# Side chains at the interface of a minibinder and ribosomal protein uS3

The target is bacterial small ribosomal subunit protein uS3.

Target sequence: MGQKLPPLAMRVGLYEPWRSRWFAKKKLFSKFLVEDQKIRKHIMENYRFAQVSRVDIERTHNQLTVIVYTARPALLIGKRGQQIERLQSEIQEMTDMEVQAPRIIEIEKPELDARLVAEAIKEQLLRRANHRRVMKRAAQATMDAGAKGIKIQIKGRIGGADMSRKEILIRGRVPLATLRSDVDYALAEAYTKYGAIGIKVWIYKGEYPLKGKGDETGAKTDTA

Starting binder: GDWDPNNFYLRVVIDGLPSEEEADARLERLLSALMEIIAEVLDYDPDLEAVLVFDTDDDGRLTVEAESNSEEVVRRFERYVRQ

This is the structural model for those sequences.
Amino acid sequence: MGQKLPPLAMRVGLYEPWRSRWFAKKKLFSKFLVEDQKIRKHIMENYRFAQVSRVDIERTHNQLTVIVYTARPALLIGKRGQQIERLQSEIQEMTDMEVQAPRIIEIEKPELDARLVAEAIKEQLLRRANHRRVMKRAAQATMDAGAKGIKIQIKGRIGGADMSRKEILIRGRVPLATLRSDVDYALAEAYTKYGAIGIKVWIYKGEYPLKGKGDETGAKTDTA
Amino acid sequence: GDWDPNNFYLRVVIDGLPSEEEADARLERLLSALMEIIAEVLDYDPDLEAVLVFDTDDDGRLTVEAESNSEEVVRRFERYVRQ
Repeated sequence: MGQKLPPLAMRVGLYEPWRSRWFAKKKLFSKFLVEDQKIRKHIMENYRFAQVSRVDIERTHNQLTVIVYTARPALLIGKRGQQIERLQSEIQEMTDMEVQAPRIIEIEKPELDARLVAEAIKEQLLRRANHRRVMKRAAQATMDAGAKGIKIQIKGRIGGADMSRKEILIRGRVPLATLRSDVDYALAEAYTKYGAIGIKVWIYKGEYPLKGKGDETGAKTDTA
Repeated sequence: GDWDPNNFYLRVVIDGLPSEEEADARLERLLSALMEIIAEVLDYDPDLEAVLVFDTDDDGRLTVEAESNSEEVVRRFERYVRQ
């Protein structure tokens, strides 16, 4: 069959940590999965202004900690911590566990984050910007930030065209099937009056290092 | 309209009226070939880029358009597509 796994799914457990890190008995397992999904959806939808790339969730006994990866940590923290305290309270309403202060990790190079690139393209397409120009600028910014390659695919009724088509822009190398390859992938959908436009972004950052080397690529821990 | 006037272009209409599955398979082979060509040319032209457009014409035939700032990429891709 011709189905392909996203690059992250191929690497989770080998080079990438799990995004939900907890243990639960069978009866609680589905409850925690539903809670995790609600928490992620809430943050990704309501904190878009802070450019959130991903949300990790850790649970121990009765404590829940949310880790938020953002390009704009100051916006997520807010003046005197008002915004992050609001987020903590919002999460607390979604779970019976004791919610700890969210951990914030800064994304130093948003141009290398496939989620943020895909969301940026989506926003520009929704504002009816020229799609080819948007794709080329996004690719250039990513390459300037140090990526070894980028592939951008959009599919749908681009620009309101009568027929759906697929456009793919490629810069550099994008090795899609290699487990050692650090390829960041994201999918975004822009819902227009003509239907959905799918946006897929692959960013090749290099090979994962062999055991024994620290990899301090772009993320920083910040606690509000 | 959005092609760069300084770039090189290719447009090919693919014979036949493939099923959706056959068209997807053809796309994957063409994309793989283009990425291999790019990888080989990158040693000589590190800033090259390419755009691939898959669409259908008025008769429902698959069309392939390619644009690149590298003439070699487009010429090698054309040779592959027309085989």

All structures and binding effects here are computed by a model, not measured.

## Strand 2 and the loop leading into it

Q: Binder T56, in strand 2, only grazes target M163. Is T56M tolerated without loss of predicted affinity?

A: Yes, predicted affinity is about unchanged, and the start remains the running best. Methionine also just brushes M163, so its extra length seems to add little.

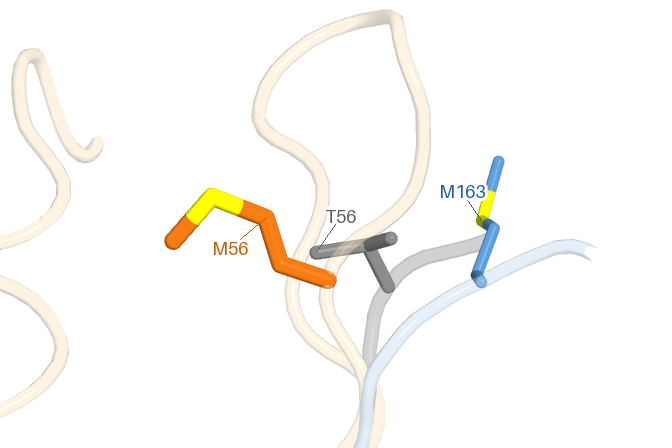
T56M beside target M163, with the old side chain gray, the new one orange and target residues blue. Only one of the repeated predictions is pictured each time, with dashes for its possible hydrogen bonds; the text follows the consensus of the predictions, so the two can differ.

Q: Binder loop residues D47 and L48 skim target R171, while binder V53 rests against target E167. Is predicted binding preserved, improved or reduced following D47E/L48D/V53F?

A: Greatly reduced. The model cannot place the binder reliably, and no single replacement can be blamed.

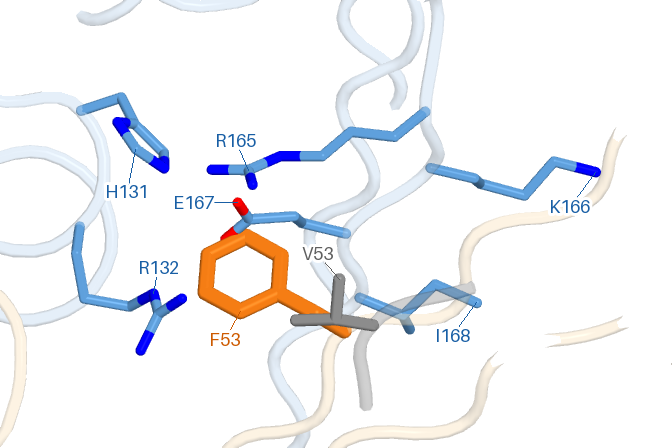
V53F laid onto the earlier pose, among target H131, R132 and R165 to I168.

Q: Binder E49, in the same loop, forms salt bridges with target K136 and R171. Where does E49P stand against the running best in predicted binding?

A: Far behind, with no dependable bound structure. Proline removes the charge and may distort the backbone just where it starts pairing with the target.

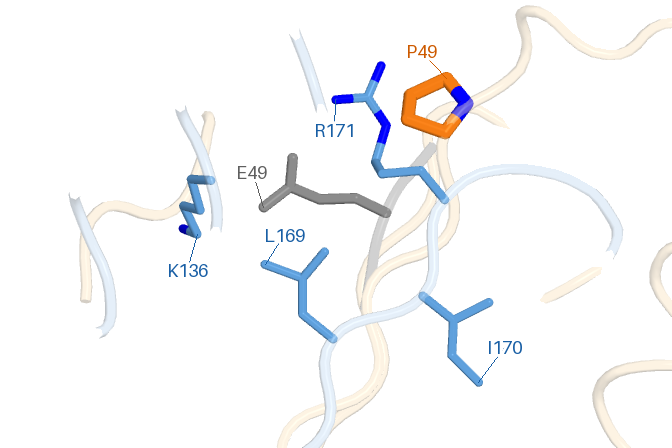
E49P with target K136, L169, I170 and R171.

Q: E49D shortens that same bridging side chain. Is it tolerated without loss of modelled affinity?

A: No, modelled affinity falls. Aspartate touches target R171 but makes neither salt bridge, suggesting that reach matters as well as charge.

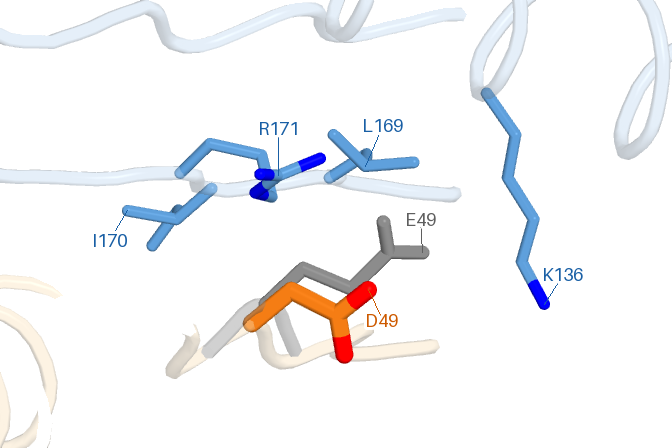
E49D with target K136, L169, I170 and R171.

## Helix 1 and the loop that follows

Q: Binder E28, in helix 1, pairs with the charge of target K4. Does E28W preserve, improve or reduce predicted binding?

A: It reduces it sharply. Tryptophan loses the salt bridge and scarcely reaches target L176. That bridge also disappears with T56M at no evident cost, so the bulky ring may be the larger problem.

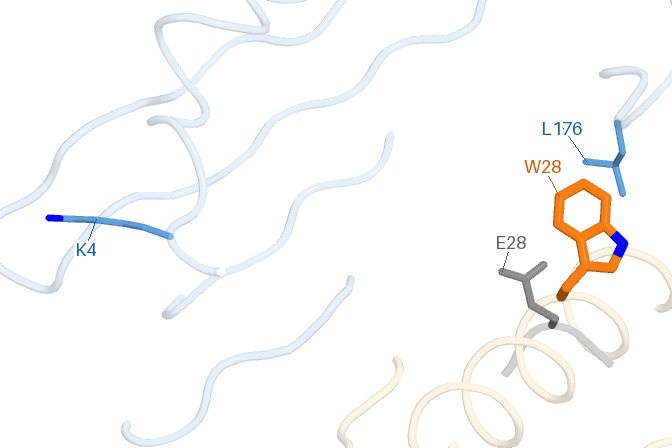
E28W near target K4 and L176.

Q: Binder A39 and A50 make backbone hydrogen bonds to target R173 and I170 respectively, and binder E49 has its salt bridges. Where does A39G/E49L/A50L stand in expected binding?

A: Behind the running best. Binder G39 loses contact, while L49 lies against target L169 and R171 without charge pairing. Binder L50 keeps its hydrogen bond and adds packing against target I170. Lost charge or a more flexible helix could be responsible, but this step cannot separate them.

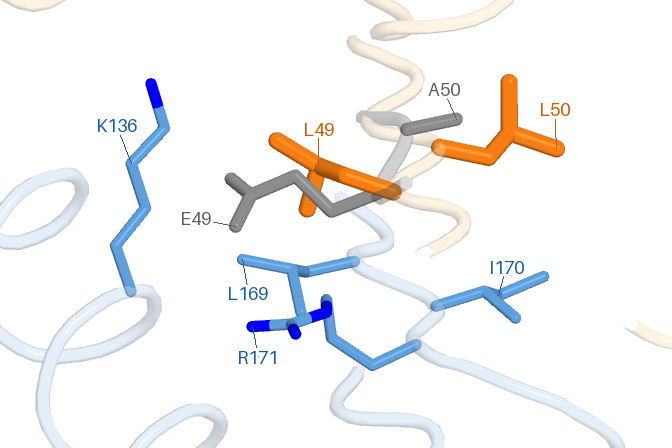
E49L and A50L with target K136, L169, I170 and R171.

Q: Binder S32, in helix 1, has no lasting contact with the target. Is S32E tolerated without loss of predicted affinity?

A: Yes, and predicted affinity even improves, making this the running best. Glutamate lies against target L176, and binder F54 gains packing against target K166, although binder E28 loses its salt bridge. The longer side chain may help seat the helix in this pose.

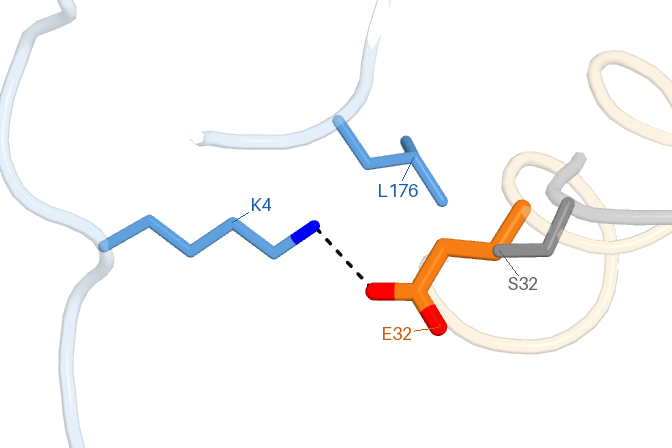
S32E near target K4 and L176.

Q: Binder E49 now touches target L169 while bridging to K136 and R171. Is computed binding preserved, improved or reduced following E49R?

A: Greatly reduced, and no convincing complex emerges. Arginine probably repels the positive residues that glutamate attracts.

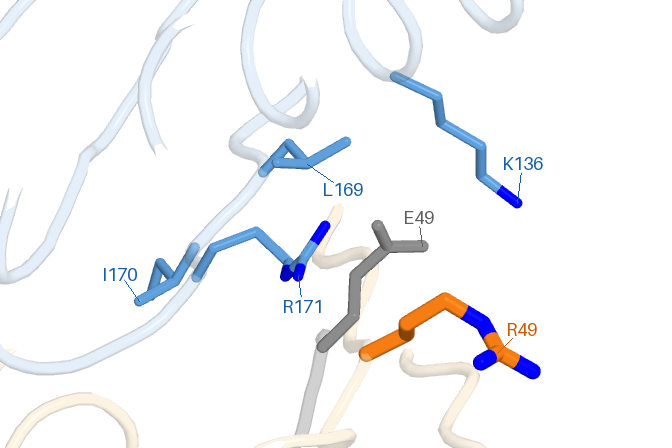
E49R laid onto the earlier pose, with target K136, L169, I170 and R171.

## The paired strands and the helix beside them

Q: Binder L10 makes no steady target contact, L48 grazes target I170 to G172, and binder F54 lies against target K166 and I168. Where does L10F/L48I/F54R stand in predicted binding?

A: Ahead, and all three replacements join the running best. Binder F10 stays off the interface, while I48 gains a backbone hydrogen bond with target G172. Binder R54 keeps its backbone bond to target K166 but approaches the like-charged K155. Binder D24 and D47 gain salt bridges to target K166 and R171 respectively. These gains may outweigh the repulsion, though no replacement earns the credit alone.

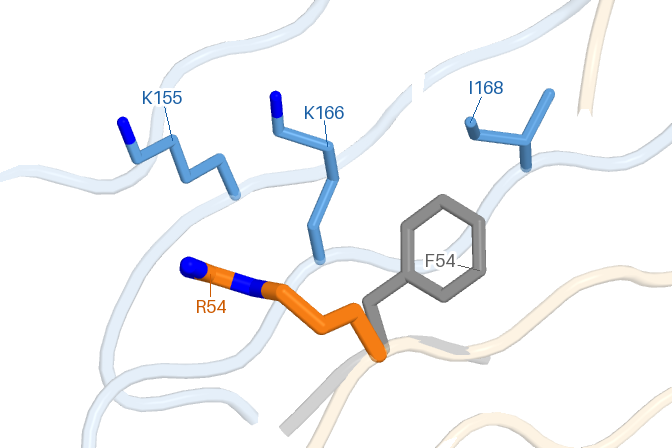
F54R with target K155, K166 and I168.

Q: Binder L31, in helix 1, nestles against target K151, I168 and I170. Is L31M tolerated without loss of expected affinity?

A: No, expected affinity drops. Methionine no longer touches target I170, and backbone hydrogen bonds to target G172 and R173 disappear. Branched leucine probably fits this hydrophobic patch better.

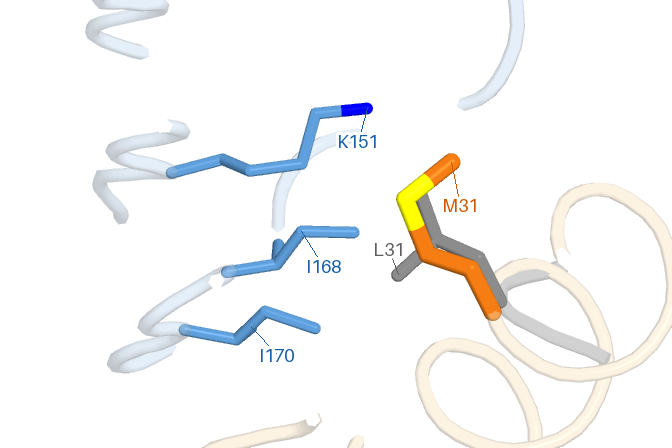
L31M with target K151, I168 and I170.

Q: Binder D55, in strand 2, forms a salt bridge with target R165. Does D55A preserve, improve or reduce modelled binding?

A: It improves it, and D55A joins the running best. The strand pairing shifts by one residue: binder V51, V53 and A55 now bond through their backbones to target I170, I168 and K166 respectively. Binder L52 gains contact with target R132. Removing aspartate, a poor strand former, may allow an alignment worth more than the lost bridge.

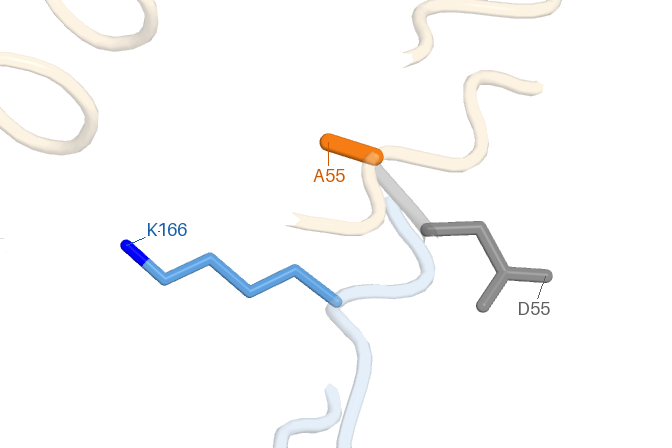
D55A beside target K166, with the old binder laid onto the new pose.

Q: Binder E21 has no stable target contact, I38 touches target I170, and binder E67 bridges to target R132. Where does E21R/I38M/E67R stand in predicted binding?

A: Behind the running best. Binder R21 remains unengaged and M38 still meets target I170, but binder R67 puts positive charge beside target R132. Repulsion is a plausible cause, though it is not isolated here.

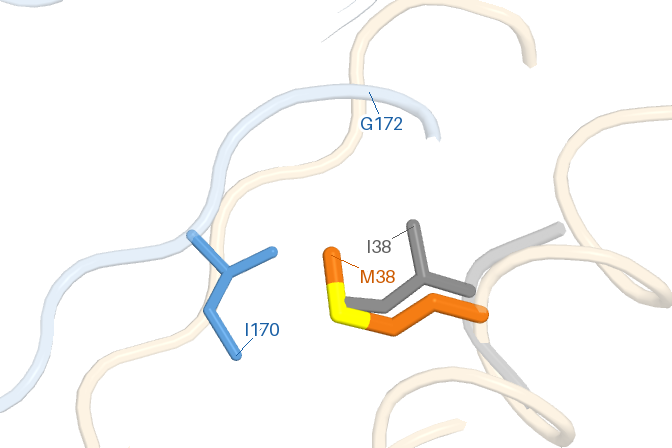
I38M with target I170 and G172.

Q: Binder E32 now lacks a steady contact, L42 covers target G172 and R173, and binder V51 pairs with target I170. Is E32D/L42Q/V51I tolerated without loss of computed affinity?

A: No, computed affinity falls steeply. Binder D32 skims target K4, and binder Q42 loses target R173. Binder I51 touches target R132 and L169 in place of its backbone bond. Disturbed strand pairing and poorer helix packing may both contribute.

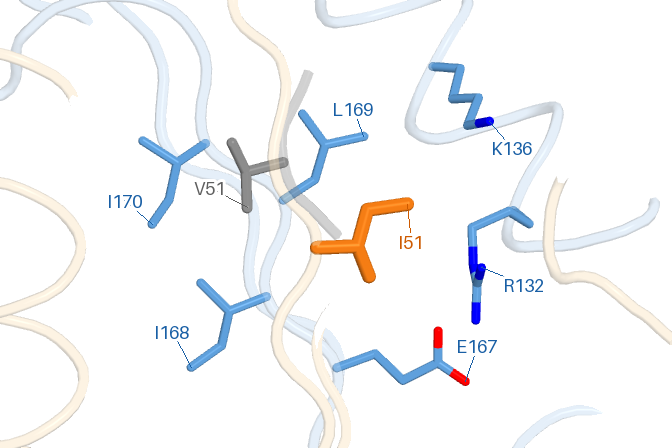
V51I among target R132, K136 and E167 to I170.

## Along strand 2 to the target's M163 loop

Q: Binder D58 rests on target M163, while binder E32 and T63 hold no steady target contact. Is predicted binding preserved, improved or reduced following E32A/D58R/T63V?

A: Roughly preserved, so the running best stays. Binder R58 still meets target M163, and the other two positions remain unengaged. Glutamate at binder position 32 appears dispensable in this pose.

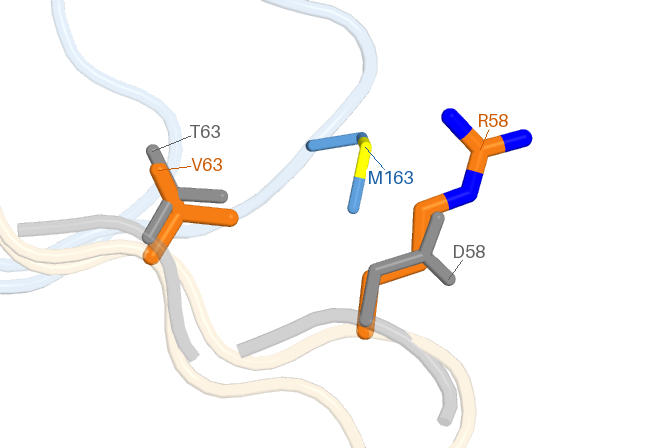
D58R and T63V with target M163.

Q: Binder L42 contacts target G172 and R173, binder V53 pairs with target I168, and binder T56 touches target M163 and R165. Where does L42Q/V53W/T56E stand in modelled binding?

A: Far behind the running best. Glutamine again loses target R173, tryptophan lies against target R132 and E167, and glutamate only brushes the target around M163. The strand appears to slip toward its earlier alignment, perhaps to accommodate the ring, but the replacements cannot be judged separately.

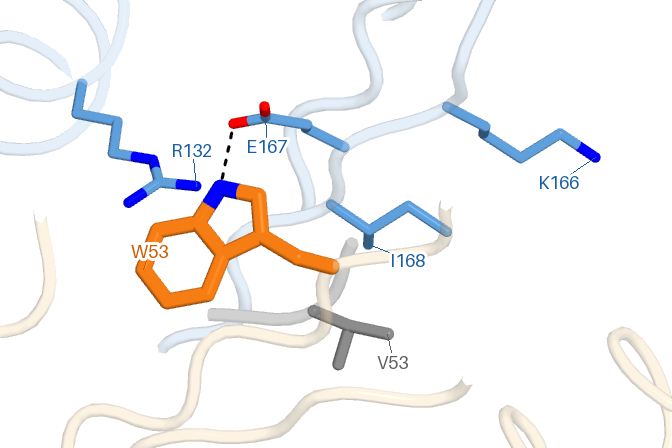
V53W with target R132, K166, E167 and I168.

Q: Binder A50 touches target L169, binder D57 grazes target M163, and binder T63 has no lasting target contact. Is A50D/D57Y/T63V tolerated without loss of predicted affinity?

A: Yes, predicted affinity is about level, and the running best is unchanged. Aspartate keeps the L169 contact and bridges to target R171, while tyrosine and valine add little contact. Binder E20 gains a bridge to target K155, but binder E67 loses its own, so the changes may cancel.

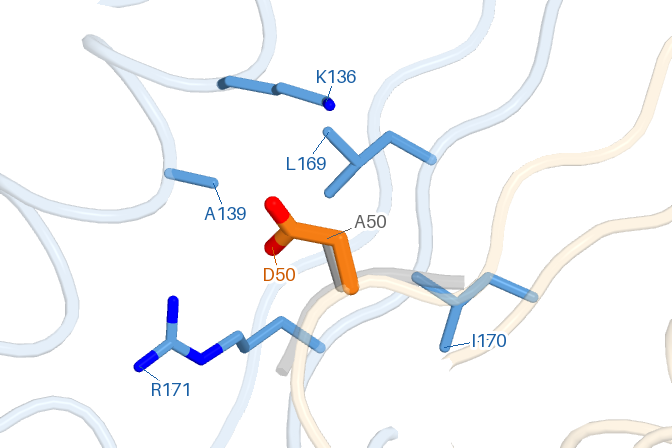
A50D with target K136, A139, L169, I170 and R171.

## The whole interface

The best design overall carries L10F/S32E/L48I/F54R/D55A and is predicted to bind far better than the start.

Final binder: GDWDPNNFYFRVVIDGLPSEEEADARLERLLEALMEIIAEVLDYDPDIEAVLVRATDDDGRLTVEAESNSEEVVRRFERYVRQ

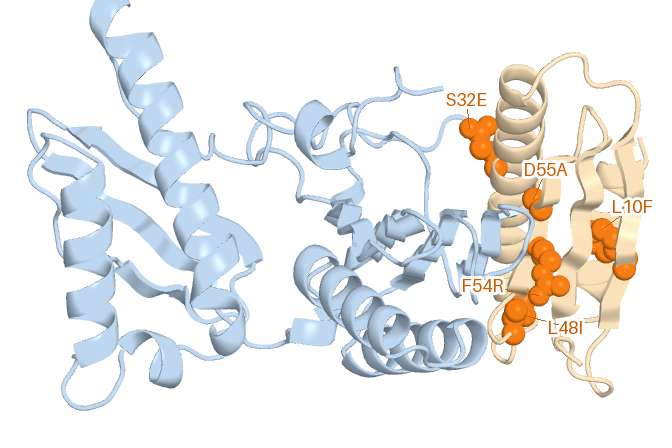
The final complex, with the target pale blue, the binder pale orange and side chains that differ from the start as orange spheres.

The predictions favor a binder strand that pairs with target K166, I168 and I170, using alanine at binder position 55 and compact valines at 53 and 51. Between them, binder L52 covers target R132, K136 and L169, and binder R54 bridges to target E167. Helix 1 supplies hydrophobic L27, L31, L34, M35, I38 and L42 along the target stretch from K166 to L176. Around this core, acidic binder D24, E28, D43 and E67 meet target K166, K4, R173 and R132 respectively.

In the earlier strand alignment, the predictions prefer glutamate at binder position 49 to aspartate, proline or arginine. They also disfavor tryptophan at 28 and methionine at 31. With less certainty, because these come only in combined steps, they argue against aromatic rings at binder position 53, glutamine at 42 and positive charge at 67.